# Nanobody swaps against an (S)-ureidoglycine aminohydrolase cupin domain-containing protein

Target, from Pseudomonadota: MTIQKFADVTTAELPSLDLPGIDALMKDFATQGTSGAPITFGMFRMSSGEPLAYDYEFDEYKLVLEGEIDVKDESGTTTTFTTGDVIQFAKGDKVVFSSASTGLAFYVAQR

Starting nanobody (both chains are numbered sequentially): QVQLVESGGGLAKPGGSLRLSCVATGTFIRILTSGWYRQAPGKDRELVAEIDFGGSIIYADSVKGRFTISRDDAKNAVYLQMSDLKSEDTAVYYCNIKAFVRENNIYKLQRYWGQGTRVTVSS

This is the structural model for those sequences.
Amino acid sequence: MTIQKFADVTTAELPSLDLPGIDALMKDFATQGTSGAPITFGMFRMSSGEPLAYDYEFDEYKLVLEGEIDVKDESGTTTTFTTGDVIQFAKGDKVVFSSASTGLAFYVAQR
Amino acid sequence: QVQLVESGGGLAKPGGSLRLSCVATGTFIRILTSGWYRQAPGKDRELVAEIDFGGSIIYADSVKGRFTISRDDAKNAVYLQMSDLKSEDTAVYYCNIKAFVRENNIYKLQRYWGQGTRVTVSS
Repeated sequence: MTIQKFADVTTAELPSLDLPGIDALMKDFATQGTSGAPITFGMFRMSSGEPLAYDYEFDEYKLVLEGEIDVKDESGTTTTFTTGDVIQFAKGDKVVFSSASTGLAFYVAQR
Repeated sequence: QVQLVESGGGLAKPGGSLRLSCVATGTFIRILTSGWYRQAPGKDRELVAEIDFGGSIIYADSVKGRFTISRDDAKNAVYLQMSDLKSEDTAVYYCNIKAFVRENNIYKLQRYWGQGTRVTVSS
């Protein structure tokens, strides 16, 4: 079977990353593909607290489903993404995630 | 540096059992998932079983009911109990961990693979 349903992804409970001072939740739901070029989708929630400084070693898109997620790039520019916005990340990007409140995003990554 | 060491592979007869072990060593902040993939000759590597930090488990349909994944957080170990082995289970089995690591106060999500342990099921 090549078609598979993943029900209720947007309302699933997400485990904490449990990183010091950082209020971030994340779950990879599935990975498909061959070795060397897998594709993974999941859900990410960023809430207020310490920011999450992060290095991308893969390409990714995030779609913000609710709230707000702030992303600071290497130039120091912070962009706020809200419901309906898509964020593009490329391998090699260095970013800082934060939120003034909380934001939920669906993501698809080449990892 | 993170390293994964698998053990427990070998020869089994159809209907037999094997237990694979994988121990992670090195410096990392948090394991997000631990699991097993396998690659049969001439085929792509496929997920066999995976357990996430919250305890959710995924099995490939082909092994469901026959294989059981578990982990020991104190040892940073993940196990695959394989029962009712079939010839189609013949493959190299790879331990896989996704983990957050921290370098220069920056987090990365890294995927780590073991060297593989061979399982052969033949009559």

All structures and outcomes here were computed, and none was measured in the laboratory.

## Step 1: Lys98Asp and Ile106Val

Swapping Lys98Asp and Ile106Val into CDR3 left predicted binding about the same, so the starting design remained the baseline. Lys98 had formed a salt bridge with target Asp28 while lying near target Arg111. Asp98 lost that bridge and faced Asp28 with a like charge. The smaller Val106 kept isoleucine's contacts with target Ala53, Tyr54 and Asp55.

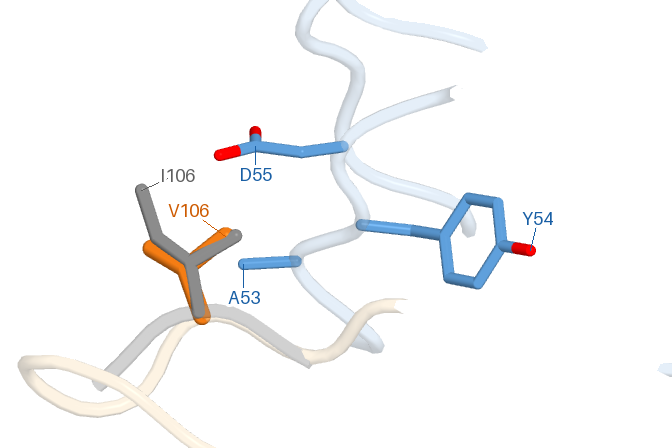
Ile106Val beside Ala53, Tyr54 and Asp55, with the old side chain gray, the new one orange and target residues blue. The close-ups each come from a single predicted structure, whose polar contacts are dashed; the discussion ignores those that don't recur across predictions.

## Step 2: Ile106Asp and Leu109Phe

Ile106Asp and Leu109Phe, both in CDR3, were predicted to impair binding and were dropped. Asp106 reached target Lys94 with a salt bridge, but gave up its packing and brought negative charge close to target Asp55, a plausible cost. Phe109 traded leucine's packing on target Tyr54 for a backbone hydrogen bond to it, and lay against target Phe58 and Arg111.

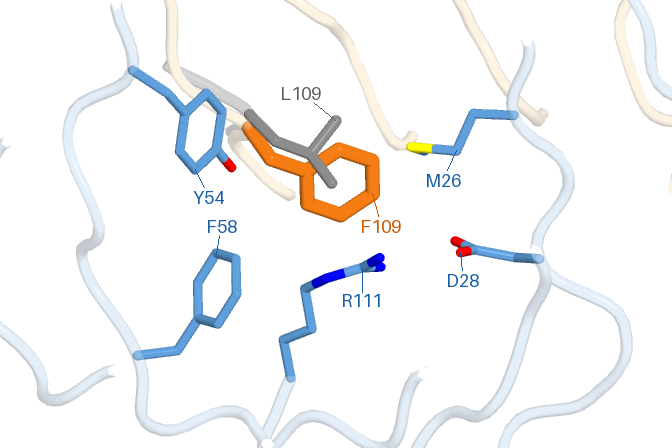
Leu109Phe with target Met26, Asp28, Tyr54, Phe58 and Arg111.

## Step 3: Gly54Glu and Lys108Arg

Predicted binding was stronger with Gly54Glu in CDR2 and Lys108Arg in CDR3, and this design became the baseline. Where glycine had only grazed target Pro15, Glu54 rested against it and paired with target Lys27, which binder Asp52 and Ser56 released. Arg108 kept lysine's contact with target Asp55 and salt bridge to Glu57, and also packed against Glu57. Both swaps matched nearby charges, so either could have helped.

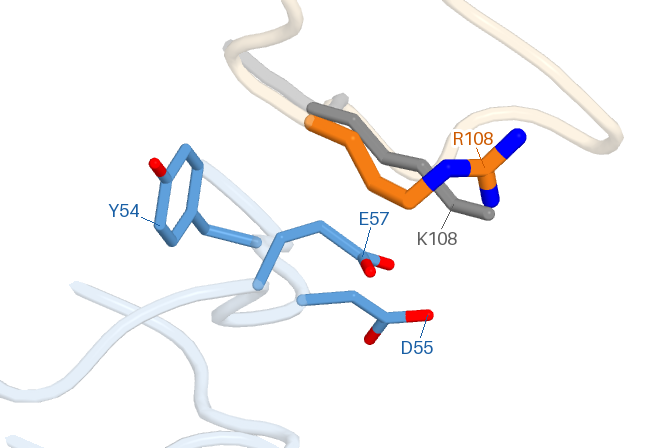
Lys108Arg with target Tyr54, Asp55 and Glu57.

## Step 4: Asn105His and Tyr107Met

The CDR3 swaps Asn105His and Tyr107Met brought a large predicted loss and were discarded. Asn105 had been marginal, just brushing target Ala53. Tyr107 had nestled against target Leu19, Ile22 and Leu52 while its backbone hydrogen-bonded to those of Ala53 and Asp55. That made Tyr107Met the likelier cause, although the variant could not be placed reliably enough to inspect.

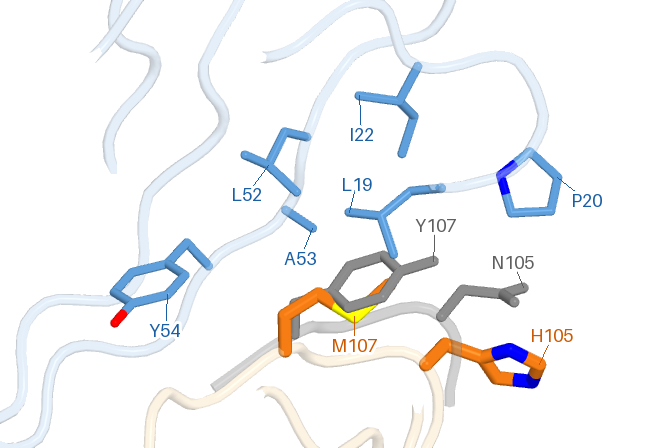
Tyr107Met and Asn105His with target Leu19, Pro20, Ile22, Leu52, Ala53 and Tyr54.

## Step 5: Tyr107Trp and Arg108Lys

With Tyr107Trp and Arg108Lys, predicted affinity was lower, and the baseline stood. Trp107 preserved the backbone bonds and the contacts with target Leu19 and Leu52, but touched Pro20 in place of Ile22. Lys108 formed salt bridges with both target Asp55 and Glu57 but no longer packed on Glu57. The larger ring may have fitted less well, or the return to lysine may have undone part of step 3.

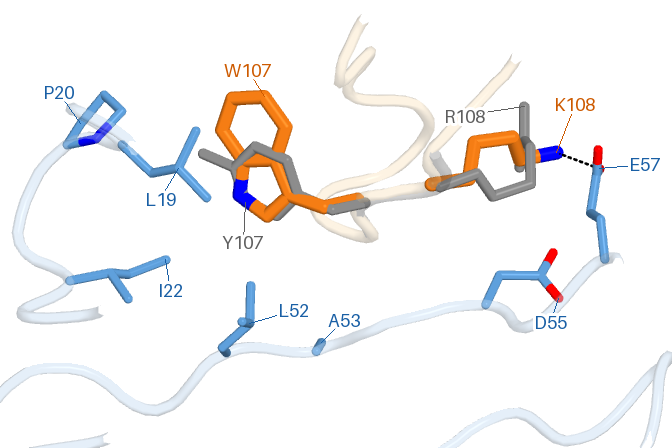
Tyr107Trp and Arg108Lys with target Leu19, Pro20, Ile22, Leu52, Ala53, Asp55 and Glu57.

## Step 6: Ile106Phe and Leu109Trp

Ile106Phe and Leu109Trp made no clear difference to predicted binding and were not kept. Phe106 retained isoleucine's contacts and extended to target Lys94. Trp109 exchanged target Tyr54 for Phe58 and stayed against target Arg111, while binder Lys98 lost its salt bridge to target Asp28. There was apparently room for both rings, with no net benefit.

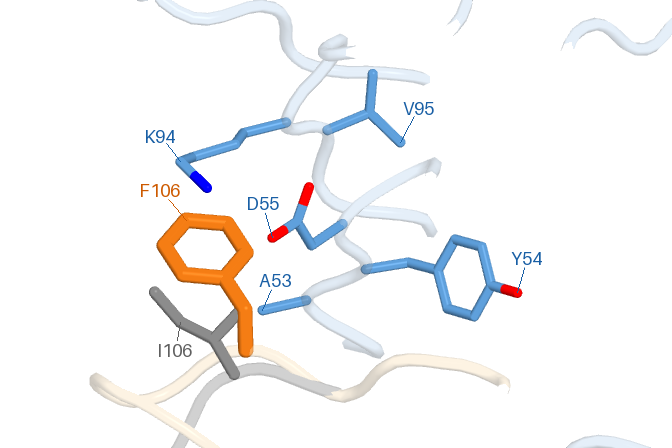
Ile106Phe with target Ala53, Tyr54, Asp55, Lys94 and Val95.

## Step 7: Lys98Arg and Tyr107Ile

Predicted affinity held level with Lys98Arg and Tyr107Ile, leaving the baseline in place. Arg98 lost the bridge to target Asp28 and remained near the positive target Arg111. The nanobody shifted, and Ile107 packed against target Leu19, Pro20 and Ile22, keeping the backbone bond to Ala53 but not to Asp55. This hydrophobic patch evidently did not require an aromatic ring.

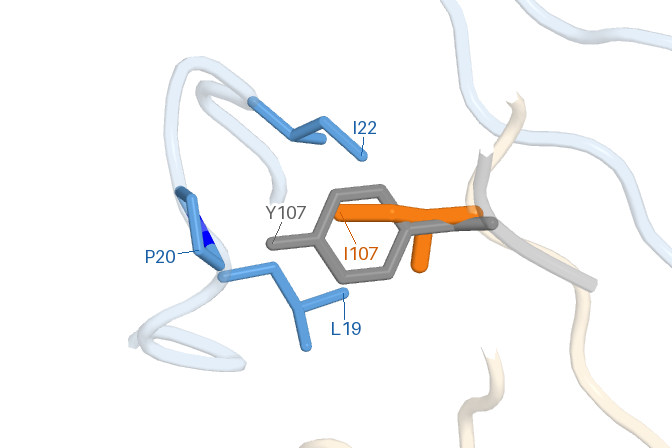
Tyr107Ile with target Leu19, Pro20 and Ile22, the old binder overlaid on the new pose.

## Step 8: Tyr107Phe and Leu109Pro

Tyr107Phe with Leu109Pro was predicted to impair binding severely and was rejected. No trustworthy complex emerged. Phenylalanine removed only the hydroxyl of Tyr107, whereas proline replaced a leucine that had lain against target Tyr54 and Arg111. Proline restricts the backbone and lacks an amide hydrogen, so it may have disrupted CDR3's pairing with the target strand.

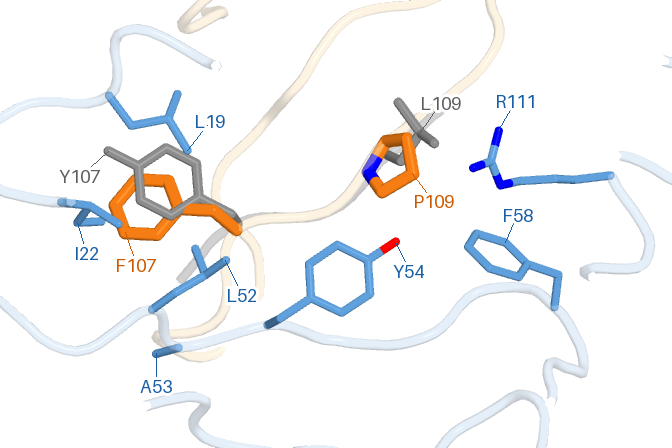
Tyr107Phe and Leu109Pro overlaid on the earlier pose, with target Leu19, Ile22, Leu52, Ala53, Tyr54, Phe58 and Arg111.

## Step 9: Arg30His and Leu32Lys

In CDR1, Arg30His and Leu32Lys made predicted binding much weaker, and neither was retained. Arg30 had hydrogen-bonded to the backbone of target Leu17 and packed against Asp18 and Leu19, and binder Leu32 had rested on Leu17. Both replacements only skimmed this target loop. Histidine probably lacked the reach, and a charged lysine was a poor match for a leucine surface.

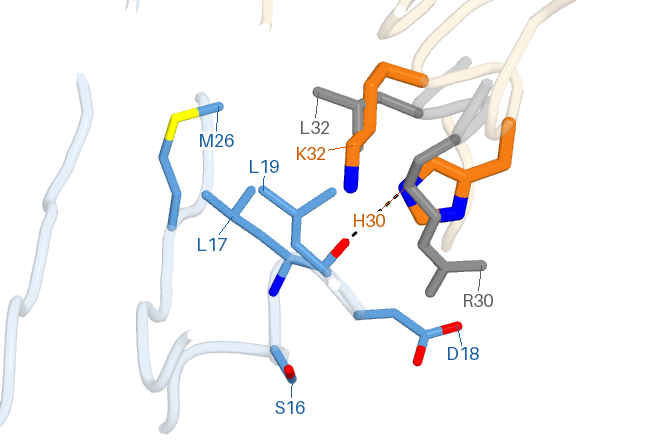
Arg30His and Leu32Lys with target Ser16, Leu17, Asp18, Leu19 and Met26.

## Step 10: Glu54Phe and Tyr107Met

A large predicted loss followed Glu54Phe and Tyr107Met, so the baseline was unchanged. The variant had no dependable binding geometry. Phe54 removed the charge that had paired with target Lys27, and Met107 again replaced the ring on the hydrophobic patch. The resemblance to step 4 cast suspicion on the flexible methionine, though it was never tested alone.

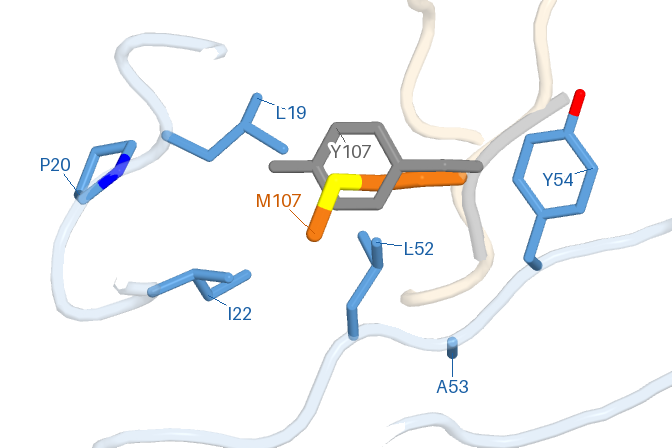
Tyr107Met with target Leu19, Pro20, Ile22, Leu52, Ala53 and Tyr54.

## Step 11: Phe100Tyr and Leu109Tyr

Predicted affinity was far lower with the CDR3 swaps Phe100Tyr and Leu109Tyr, which were set aside. Tyr100 kept phenylalanine's contacts with target Leu17, Met26 and Tyr54. Tyr109 added packing on target Met26 and Phe58 and hydrogen bonds to target Asp28, Arg111 and Tyr54. Binder Lys98 lost its salt bridge, but that had been tolerated in step 6. The contacts did not explain so large a drop.

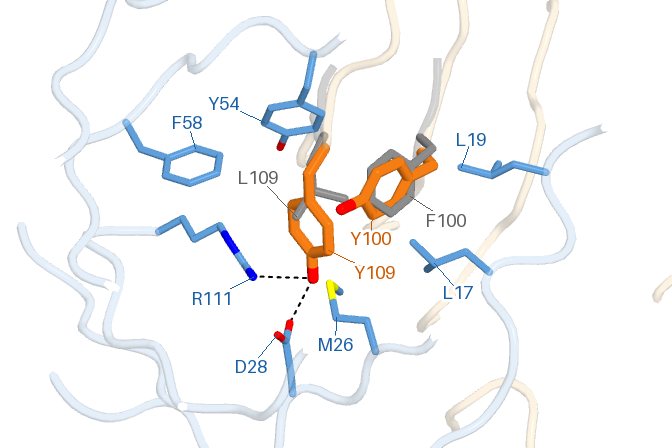
Leu109Tyr and Phe100Tyr with target Leu17, Leu19, Met26, Asp28, Tyr54, Phe58 and Arg111.

## Step 12: Tyr107Ile and Gln110Thr

Tyr107Ile and Gln110Thr, both in CDR3, gave a predicted gain and were carried forward as the baseline. The pose shifted, with Ile107 again against target Leu19, Pro20 and Ile22, and binder Phe100 reaching target Leu52. Gln110 had leaned on target Glu57, whereas Thr110 packed against Asp55 and hydrogen-bonded to it. Since Ile107 had brought no gain alongside Arg98, threonine may have supplied the advantage, though the comparison did not isolate it.

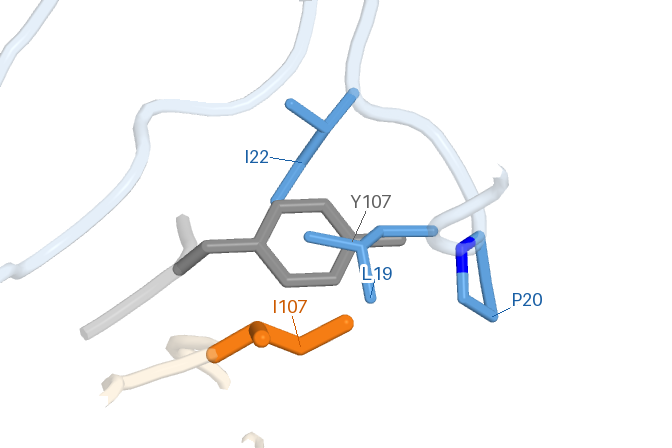
Tyr107Ile with target Leu19, Pro20 and Ile22, the old binder overlaid on the new pose.

## Step 13: Thr33Ser and Arg111Gly

Thr33Ser in CDR1 and Arg111Gly in CDR3 were predicted to improve binding, and the baseline took on both. Neither residue at binder position 33 made steady contact. Gly111 gave up arginine's packing and salt bridge with target Glu57, so the local contacts did not account for the gain. An indirect adjustment was possible: binder Arg30 regained target Leu19 and binder Phe53 settled against target Pro15 and Leu17, although binder Phe28 lost its packing.

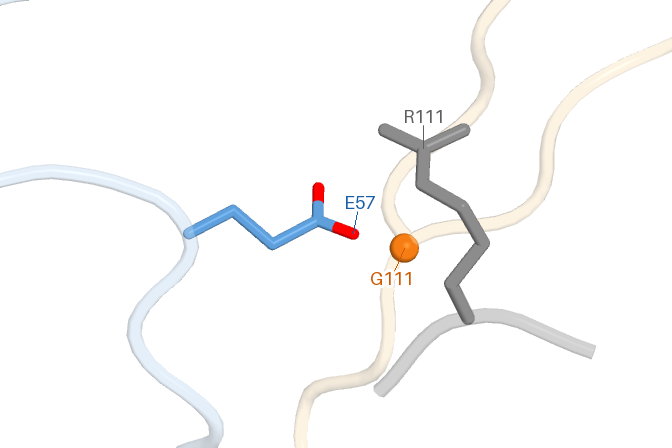
Binder Arg111Gly with target Glu57.

## Step 14: Phe100Met and Ile107Gly

Predicted binding was far weaker with Phe100Met and Ile107Gly, and both were dropped. The complex could not be modelled with confidence. Phe100 had covered target Leu17, Leu19 and Leu52, and Ile107 had covered Leu19, Pro20 and Ile22. Replacing a rigid ring and deleting the other side chain probably stripped away much of the hydrophobic core of the interface.

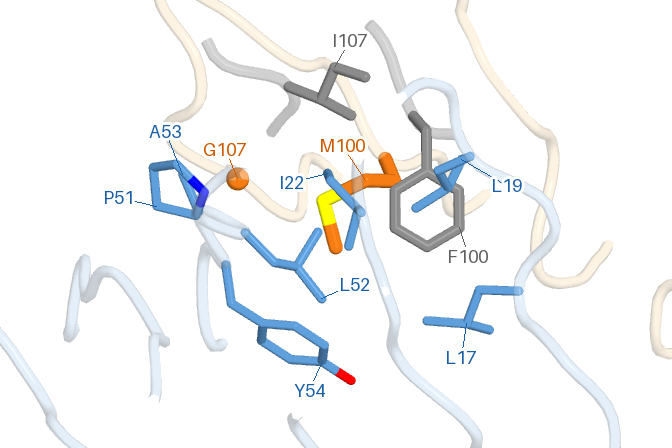
Ile107Gly and Phe100Met overlaid on the earlier pose, with target Leu17, Leu19, Ile22, Pro51, Leu52, Ala53 and Tyr54.

## Step 15: Lys98Arg and Asn105Gly

Lys98Arg and Asn105Gly left predicted affinity essentially unchanged and were not adopted. Lys98 had by now only a glancing contact with target Glu57, and Arg98 sat near the like charge of target Arg111. Binder position 105 had no steady contact before or after. Neighbouring Ile106 lost its packing on target Pro51, Ala53 and Val96, suggesting that these contacts were dispensable.

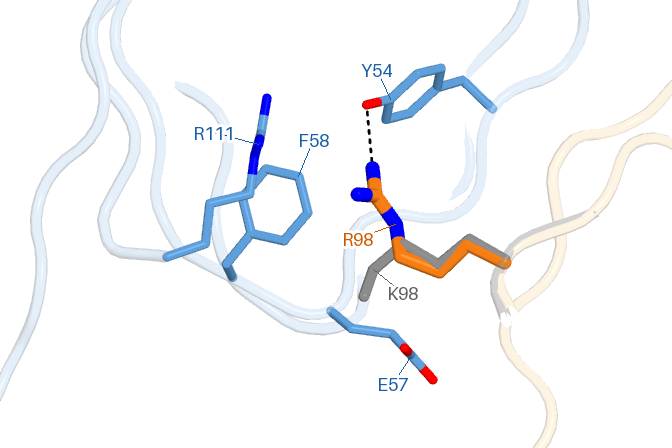
Lys98Arg with target Tyr54, Glu57, Phe58 and Arg111.

## Step 16: Glu54Ala and Ile107Ala

Glu54Ala and Ile107Ala produced a large predicted loss, and the baseline was kept. Ala54 scarcely reached target Pro15, on which glutamate had rested. Ala107 preserved the backbone bond to target Ala53 but lost the packing on Leu19, Pro20 and Ile22. Together with step 14, this suggested that backbone pairing was insufficient without a substantial side chain at 107.

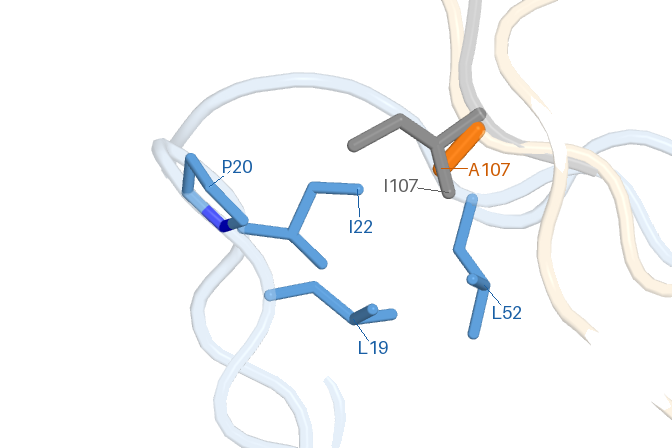
Ile107Ala with target Leu19, Pro20, Ile22 and Leu52.

## The resulting design

The best design came from step 13 and carried Thr33Ser, Gly54Glu, Tyr107Ile, Lys108Arg, Gln110Thr and Arg111Gly. Its predicted binding was far stronger than that of the start, and its interface was modelled confidently.

Final sequence: QVQLVESGGGLAKPGGSLRLSCVATGTFIRILSSGWYRQAPGKDRELVAEIDFEGSIIYADSVKGRFTISRDDAKNAVYLQMSDLKSEDTAVYYCNIKAFVRENNIIRLTGYWGQGTRVTVSS

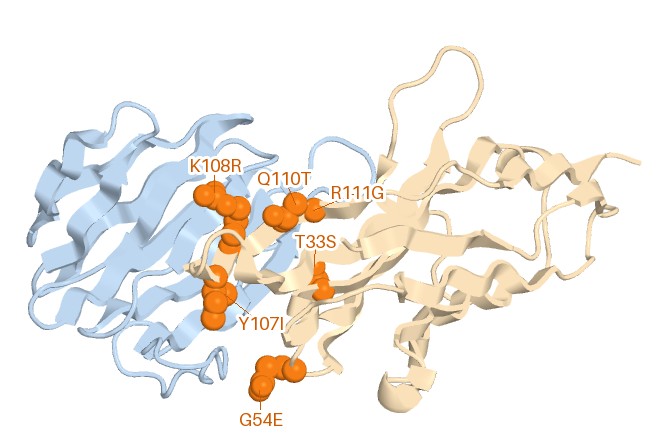
The final complex, with the target pale blue, the binder pale orange and side chains that differ from the start as orange spheres.

## What the predictions favored

The predictions favored hydrophobic cover for target Leu17, Leu19, Pro20, Ile22 and Leu52, supplied by binder Phe100 and Ile107. Tyrosine also served at 107. Beside this patch, the backbones of binder Ile107 and Leu109 paired with the target strand at Ala53 and Asp55, and Leu109 packed on target Tyr54.

Around that core, they favored binder Arg108 and Thr110 as charged and hydrogen-bonding partners for target Asp55, and the long, positive Arg30 for target Asp18 and the Leu17 backbone. Binder Phe53 and Glu54 covered target Pro15. Binder positions 98 and 106 tolerated some variation, and the salt bridge from binder position 111 was expendable.

Swaps to avoid, with the caveat that each was tested in a pair, were glycine, alanine, methionine or tryptophan at 107, proline or tyrosine at 109, aspartate at 106, and the replacements tried at 30, 32 and 100. Larger aromatics at 109 never came with a predicted gain, even when they added contacts.